Designing an antibody against CHCHD7

How does an antibody hold a surface where aromatic rings lie among charged side chains? This site on human CHCHD7, built from helices and loops, poses that problem. Rings favor being covered, while charges give up their water reluctantly unless a polar partner replaces it.

The target sequence is: MPSVTQRLRDPDINPCLSESDASTRCLDENNYDRERCSTYFLRYKNCRRFWNSIVMQRRKNGVKPFMPTAAERDEILRAVGNMPY

The starting antibody Fv is: VH: EVQLVESGAEVKKPGSSVKVSCKASGGTFYDYAISWVRQAPGQGPEWMGGIIPIFGTAKYAPKFQGRVTITADDFAGTVYMELSSLRSEDTAMYYCAREDWSKYFYMDVWGKGTTVTVSS VL: QSVLTQPPSVSAAPGQKVTISCSGSSSNIGSNYVSWYQQLPGTAPKLLIYDNNKRPSGIPDRFSGSKSGTSATLGITGLQTGDEANYYCGTWDRSLSAGVVFGGGTKLTVL

Here is the predicted structure of the unmutated complex.
Amino acid sequence: MPSVTQRLRDPDINPCLSESDASTRCLDENNYDRERCSTYFLRYKNCRRFWNSIVMQRRKNGVKPFMPTAAERDEILRAVGNMPY
Amino acid sequence: EVQLVESGAEVKKPGSSVKVSCKASGGTFYDYAISWVRQAPGQGPEWMGGIIPIFGTAKYAPKFQGRVTITADDFAGTVYMELSSLRSEDTAMYYCAREDWSKYFYMDVWGKGTTVTVSS
Amino acid sequence: QSVLTQPPSVSAAPGQKVTISCSGSSSNIGSNYVSWYQQLPGTAPKLLIYDNNKRPSGIPDRFSGSKSGTSATLGITGLQTGDEANYYCGTWDRSLSAGVVFGGGTKLTVL
């Protein structure tokens, strides 16, 4: 079985890797002070919320894979215009 | 209702280690941090450390640095705390407590606790 | 000694009010949000107040919290015998050994 870390490093499971890495770096650099990292945490949560909503829409419409591929994710972000997270 | 369940009570000898588990009854710890807090008889709570399972990082209170290890097994939905080099002063009730890792520190759900007794 | 200082005990009659203080420093209460916990005899602590003055769902409004400078206060009005418990403040301490700190606790007796 892949470890938790391996699963979370797969962008087709977690499309929010750069946001996760930014959050982890902030914690490491600030002696785990969460209050100094709240902006990064919010961006990560917003990223996950956005892609979860896309997955739910694709499930509803029968579009597979339910998590968009890397090319599809780029296309969706371009179509939105402004970064949604 | 979400409940946290610690593993059962343990009696240990000085110098040994104990490993306590914490599992959520209705879910996982993916969106939460887990803290370990102990309370010796007649004393206030004492934070030992915590982990954010999705980031895989843990922070330990200085008093326990070097003796405590907190890990997560996301596959099992379980967080573990291992305390080594036990001594009689480690006799206490041990709690896991949940908090939203993206917010300010407060522990909104507590386990019922488990007793670790260290005696010869 | 606890990093956060609370009176060891307070008491009041049913129906009266009481306040419980929590004194800290600029590295903890002075720069971070405070939470309060109730621990009834033989039970685990339960969250009463978070973010200095907010109540989780299910906590009646007779419990209140406030913070000024490096001190926090828990207020309890309309005291009931069921409020007999130990009360703890907690917060994050930003000092070099950063982590969660708790007060030593205040035993409330309702006479």

Numbering runs sequentially along each chain. Binder residues carry VH or VL, and residues without a chain name belong to the target. All structures and binding effects here come from computation, not measurement.

Is Y to W at position 30 of VH, with S to V at 102, affinity-enhancing, affinity-reducing or affinity-neutral? Affinity-reducing, by prediction. The substitutions enlarge a ring in CDR-H1 and remove a hydroxyl in CDR-H3. Neither this design nor the start settles into a reliable binding position, so contacts cannot explain the loss. We keep the start.

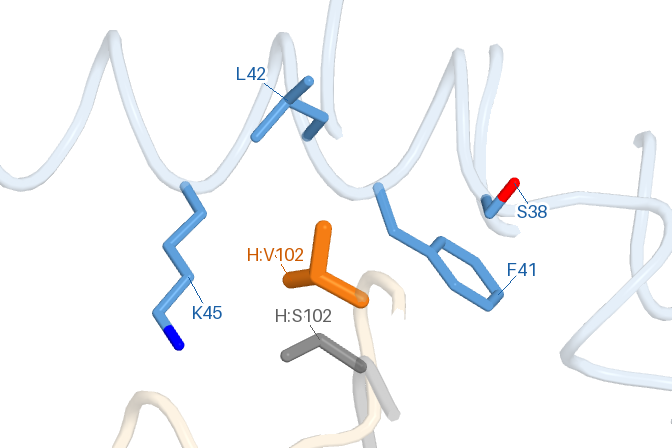
S to V at VH position 102 is shown with target S38, F41, L42 and K45, with the old side chain gray, the new one orange and the target's residues blue. These views use one predicted model apiece and draw its polar contacts as dashes; the text goes by what most predictions agree on, which may be fewer bonds.

What, is the predicted effect of S to N at position 102 of VH, with W to Y at position 92 of VL? Negative. An amide replaces the hydroxyl, and a CDR-L3 ring shrinks. The placement on the target remains too uncertain to tell us why, and the start stands.

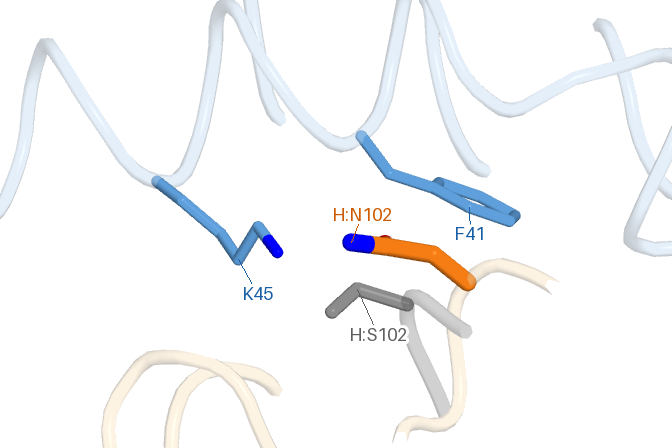
S to N at VH position 102 is shown with target F41 and K45.

Does predicted binding survive Y to S at position 30 and G to K at 56 of VH, with S to N at position 31 of VL? Yes, and it improves. The antibody now takes a well-defined position. VH S30 grazes R48, VH K56 grazes L8, and VL N31 makes no lasting contact. Such light touches explain little, and we cannot divide the credit here. All three substitutions go forward.

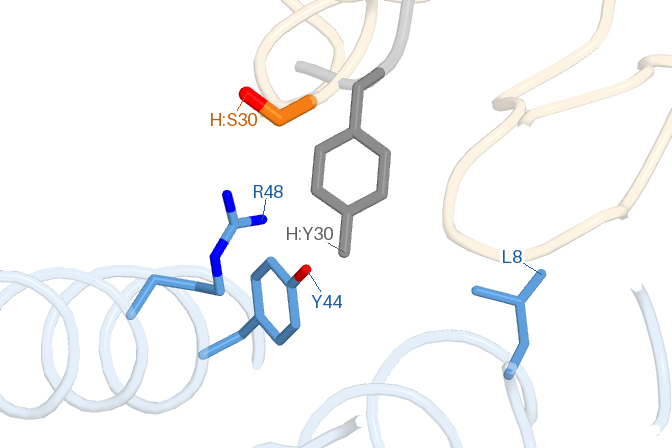
Y to S at VH position 30 is shown with target L8, Y44 and R48.

Would S to Q at position 30, I to W at 54 and F to Y at 105, all in VH, make the binder better? Probably not; it looks worse in the model. VH Q30 hydrogen-bonds to R48. VH W54 keeps isoleucine's packing against Y44, hydrogen-bonds to it and reaches L8, while VH Y105 adds hydrogen bonds to R34 and the Y32 backbone. But despite further gains elsewhere, VH F55 leaves F41 and VH T57 loses its backbone hydrogen bond with Y32. Perhaps the added bulk displaces CDR-H2. None is kept.

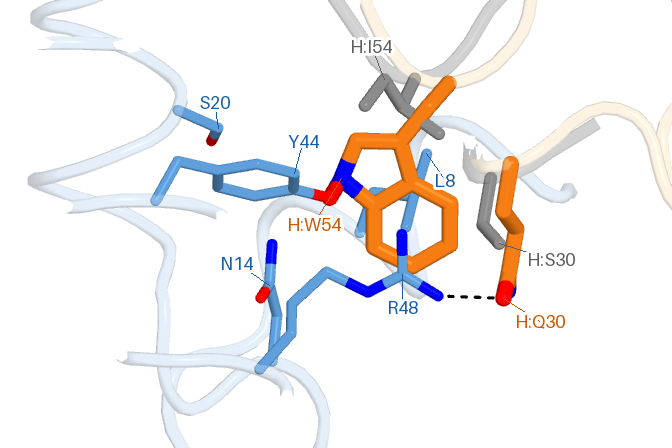
I to W at VH position 54 and S to Q at 30 are shown with target L8, N14, S20, Y44 and R48.

How would you categorise A to E at position 58 and F to N at 105 of VH, with R to H at position 94 and A to Q at 98 of VL? Affinity-reducing, as computed. Beforehand, VH A58 makes a backbone hydrogen bond with Y32, VH F105 lies against R34, and VL R94 forms salt bridges with D33 and E35. Afterwards, no dependable binding position remains. Losing the ring and the positive charge plausibly loosens the hold on this stretch, though neither is tested alone. We discard the set.

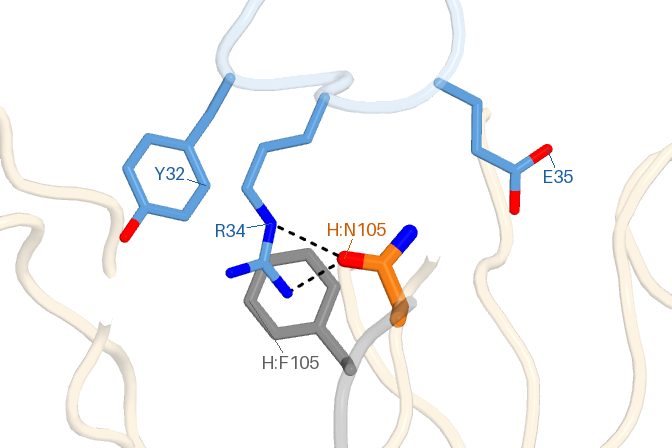
F to N at VH position 105 is shown with target Y32, R34 and E35.

What is the modelled effect of G to L at position 50, S to A at 102 and F to Y at 105 of VH, with A to G at position 98 of VL? Positive. VH L50 reaches Y32, where glycine offers no steady contact. VH Y105 keeps a ring against R34 and, now carrying a hydroxyl, hydrogen-bonds to R34 and the Y32 backbone. VH A102 stays on F41 but loses serine's bond to K45, and VL G98, like alanine, only brushes N31. The gains around Y32 and R34 may outweigh the losses. This becomes the best design so far.

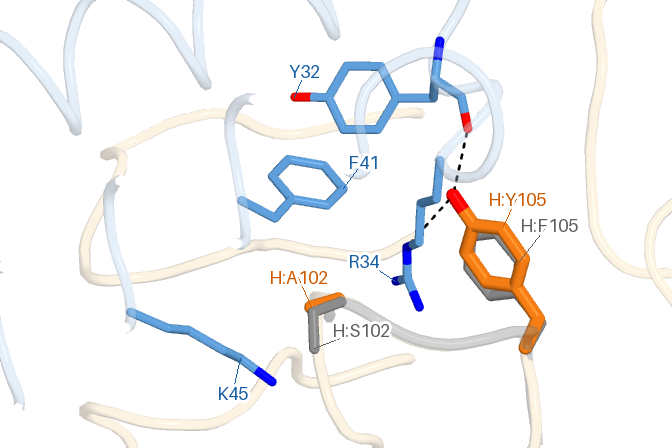
F to Y at VH position 105 and S to A at 102 are shown with target Y32, R34, F41 and K45.

Does binding survive S to Y at position 30 of VH intact? No, it is predicted to weaken. Serine has no stable contact at this stage, and tyrosine merely skims R48, so the contacts give no clear reason. Still, this lone reversal suggests that removing the tyrosine contributes to the earlier gain. Serine stays.

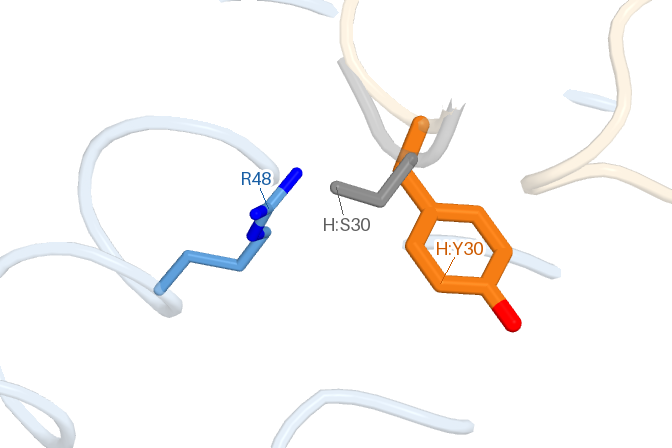
S to Y at VH position 30 is shown with target R48.

Would K to E at position 103 and Y to W at 104 of VH, with G to A at position 98 of VL, improve the binder? Probably not; the prediction looks worse. VH E103 loses lysine's backbone hydrogen bond with R34, although VH W104 gains one and VL A98 settles against N31. Meanwhile, VH I54 and VH W101 both leave Y44, and VH W101 loses its own backbone bond with R34. Uncovering Y44 may be the cost. We keep none of these.

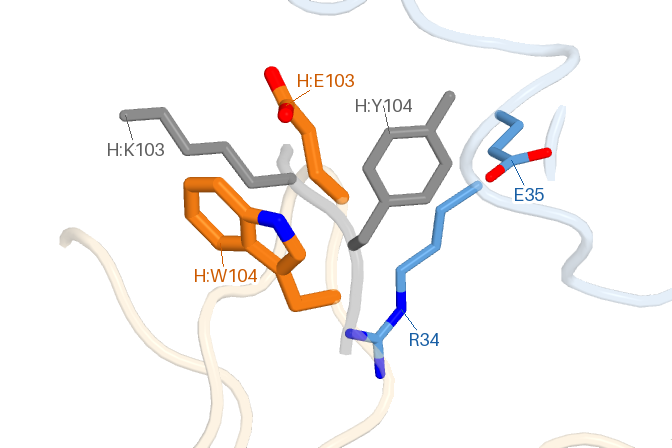
Y to W at VH position 104 and K to E at 103 are shown with target R34 and E35.

Which category fits K to G at position 56 and A to S at 102 of VH, with S to Y at position 35 of VL? Affinity-enhancing, by prediction. VH S102 regains the hydrogen bond to K45 while staying against F41; a small hydroxyl group seems to suit a spot between a ring and a charge. VH position 56 still grazes L8, and VL position 35 has no steady contact either way. Elsewhere, VH D73 gains V4 packing and a salt bridge with R7, while VH T57 loses packing against Y32. The three go forward together, with no single one credited.

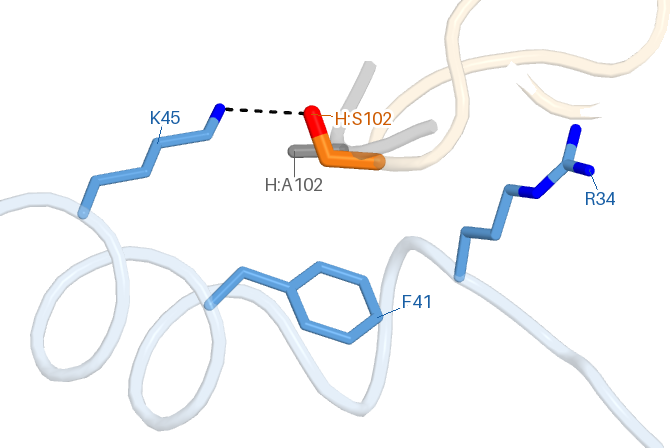
A to S at VH position 102 is shown with target R34, F41 and K45.

What is the expected effect of Y to W at position 104 and M to F at 107 of VH? Neutral. VH W104 loses tyrosine's packing against E35 but keeps the backbone bond with R34, which need not depend on the ring. Neither side chain at VH position 107 engages the target. The best design so far stands.

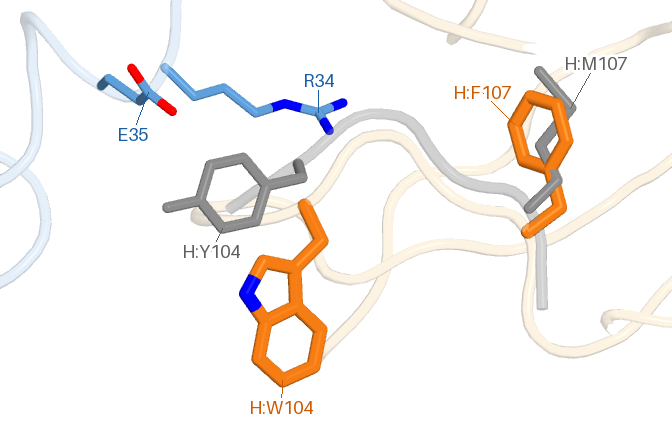
Y to W at VH position 104 and M to F at 107 are shown with target R34 and E35.

Does modelled binding survive Y to W at position 104 of VH, with S to Y at position 97 of VL? Yes, essentially intact. VH W104 stays against E35 and trades the backbone bond with R34 for a hydrogen bond to E35. VL Y97 makes a backbone bond with N31, which serine only brushes. New hydrogen bonds may simply repay those lost to water. Neither substitution is adopted.

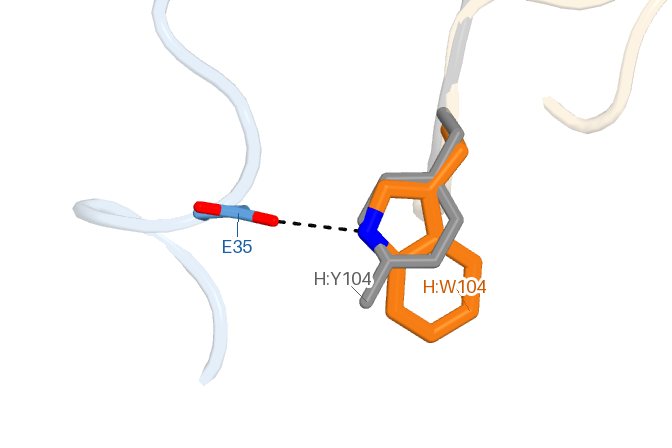
Y to W at VH position 104 is shown with target E35.

Would L to M at position 50, T to K at 57 and M to F at 107 of VH make a better binder? Probably not; predicted binding looks unchanged. VH M50 covers Y32 as leucine does, and VH F107 stays out of contact. VH K57 exchanges threonine's hydrogen bond to Y32 for a salt bridge with D28, while VH D73 loses its bridge with R7. These trades may roughly cancel, and we leave them behind.

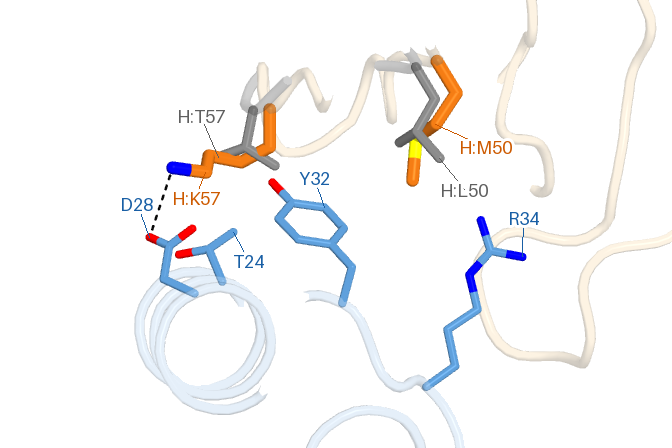
T to K at VH position 57 and L to M at 50 are shown with target T24, D28, Y32 and R34.

How would you class F to L at position 55 of VH, with W to F at position 92 of VL? Slightly affinity-enhancing, as computed. VH L55 keeps phenylalanine's contacts with S20, S23 and Y44. VL F92 keeps tryptophan's contact with Y32 and adds D33. VH I54 gains a backbone bond with Y44 and packing against R48, though VH L50 leaves Y32. Smaller hydrophobic groups may let the loops sit a little more snugly. Both are kept.

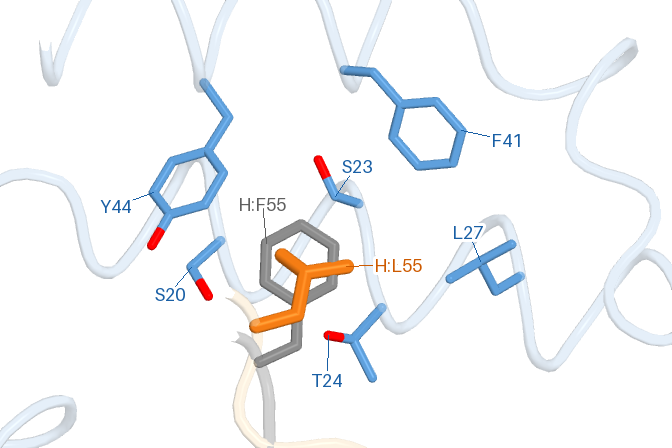
F to L at VH position 55 is shown with target S20, S23, T24, L27, F41 and Y44.

Does binding come through T to K at position 57 of VH intact when it stands alone? No, it weakens in the prediction. Lysine again pairs with D28, and it rests against T24 and Y32, but threonine's hydrogen bond to Y32 disappears and VH L55 leaves S23. The salt bridge apparently fails to repay these losses; in the earlier design, different surroundings may mask the cost. Threonine stays.

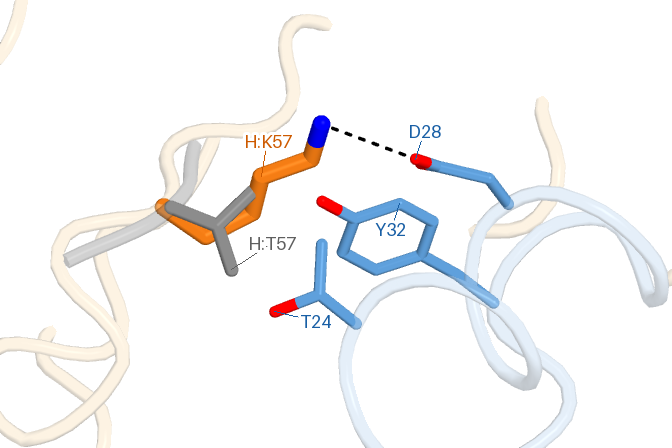
T to K at VH position 57 is shown with target T24, D28 and Y32.

The best design overall is therefore the one that introduces VH L55 and VL F92. It also carries VH S30, VH L50, VH Y105, VL N31, VL Y35 and VL G98. It has a confidently modelled interface and is predicted to bind far better than the start.

Its sequence is: VH: EVQLVESGAEVKKPGSSVKVSCKASGGTFSDYAISWVRQAPGQGPEWMGLIIPILGTAKYAPKFQGRVTITADDFAGTVYMELSSLRSEDTAMYYCAREDWSKYYYMDVWGKGTTVTVSS VL: QSVLTQPPSVSAAPGQKVTISCSGSSSNIGNNYVYWYQQLPGTAPKLLIYDNNKRPSGIPDRFSGSKSGTSATLGITGLQTGDEANYYCGTFDRSLSGGVVFGGGTKLTVL

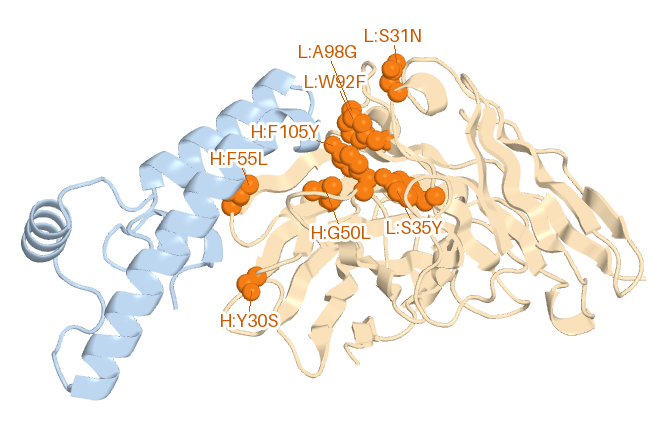
The whole final complex is shown with the target pale blue, the binder pale orange and the side chains that differ from the start as orange spheres.

So what does this target want? Along N31 to R34, the predictions favor rings supported by complementary charges. VH Y105 lies against R34 while VH E99 pairs with its charge, and VL F92 covers Y32 and D33 while VL R94 forms a salt bridge with D33. Hydrogen bonds from VH T57 to Y32, from VH K59 to N31 and from the CDR-H3 and CDR-L3 backbones complete that hold.

On the helices, they favor hydrophobic cover for Y44 from VH I54, VH L55 and VH W101, with small, polar VH S102 between F41 and K45. Some of these roles, including those of VH E99 and VH W101, rest on modelled contacts alone.

The predictions argue most directly against tyrosine at VH position 30 and lysine at VH position 57. Less directly, they discourage larger side chains at VH positions 54 and 102, a charge reversal at VH position 103, and removing the VH 105 ring together with the VL 94 charge. Overall, they favor preserving the fit around Y32, R34 and Y44 over simply adding contacts.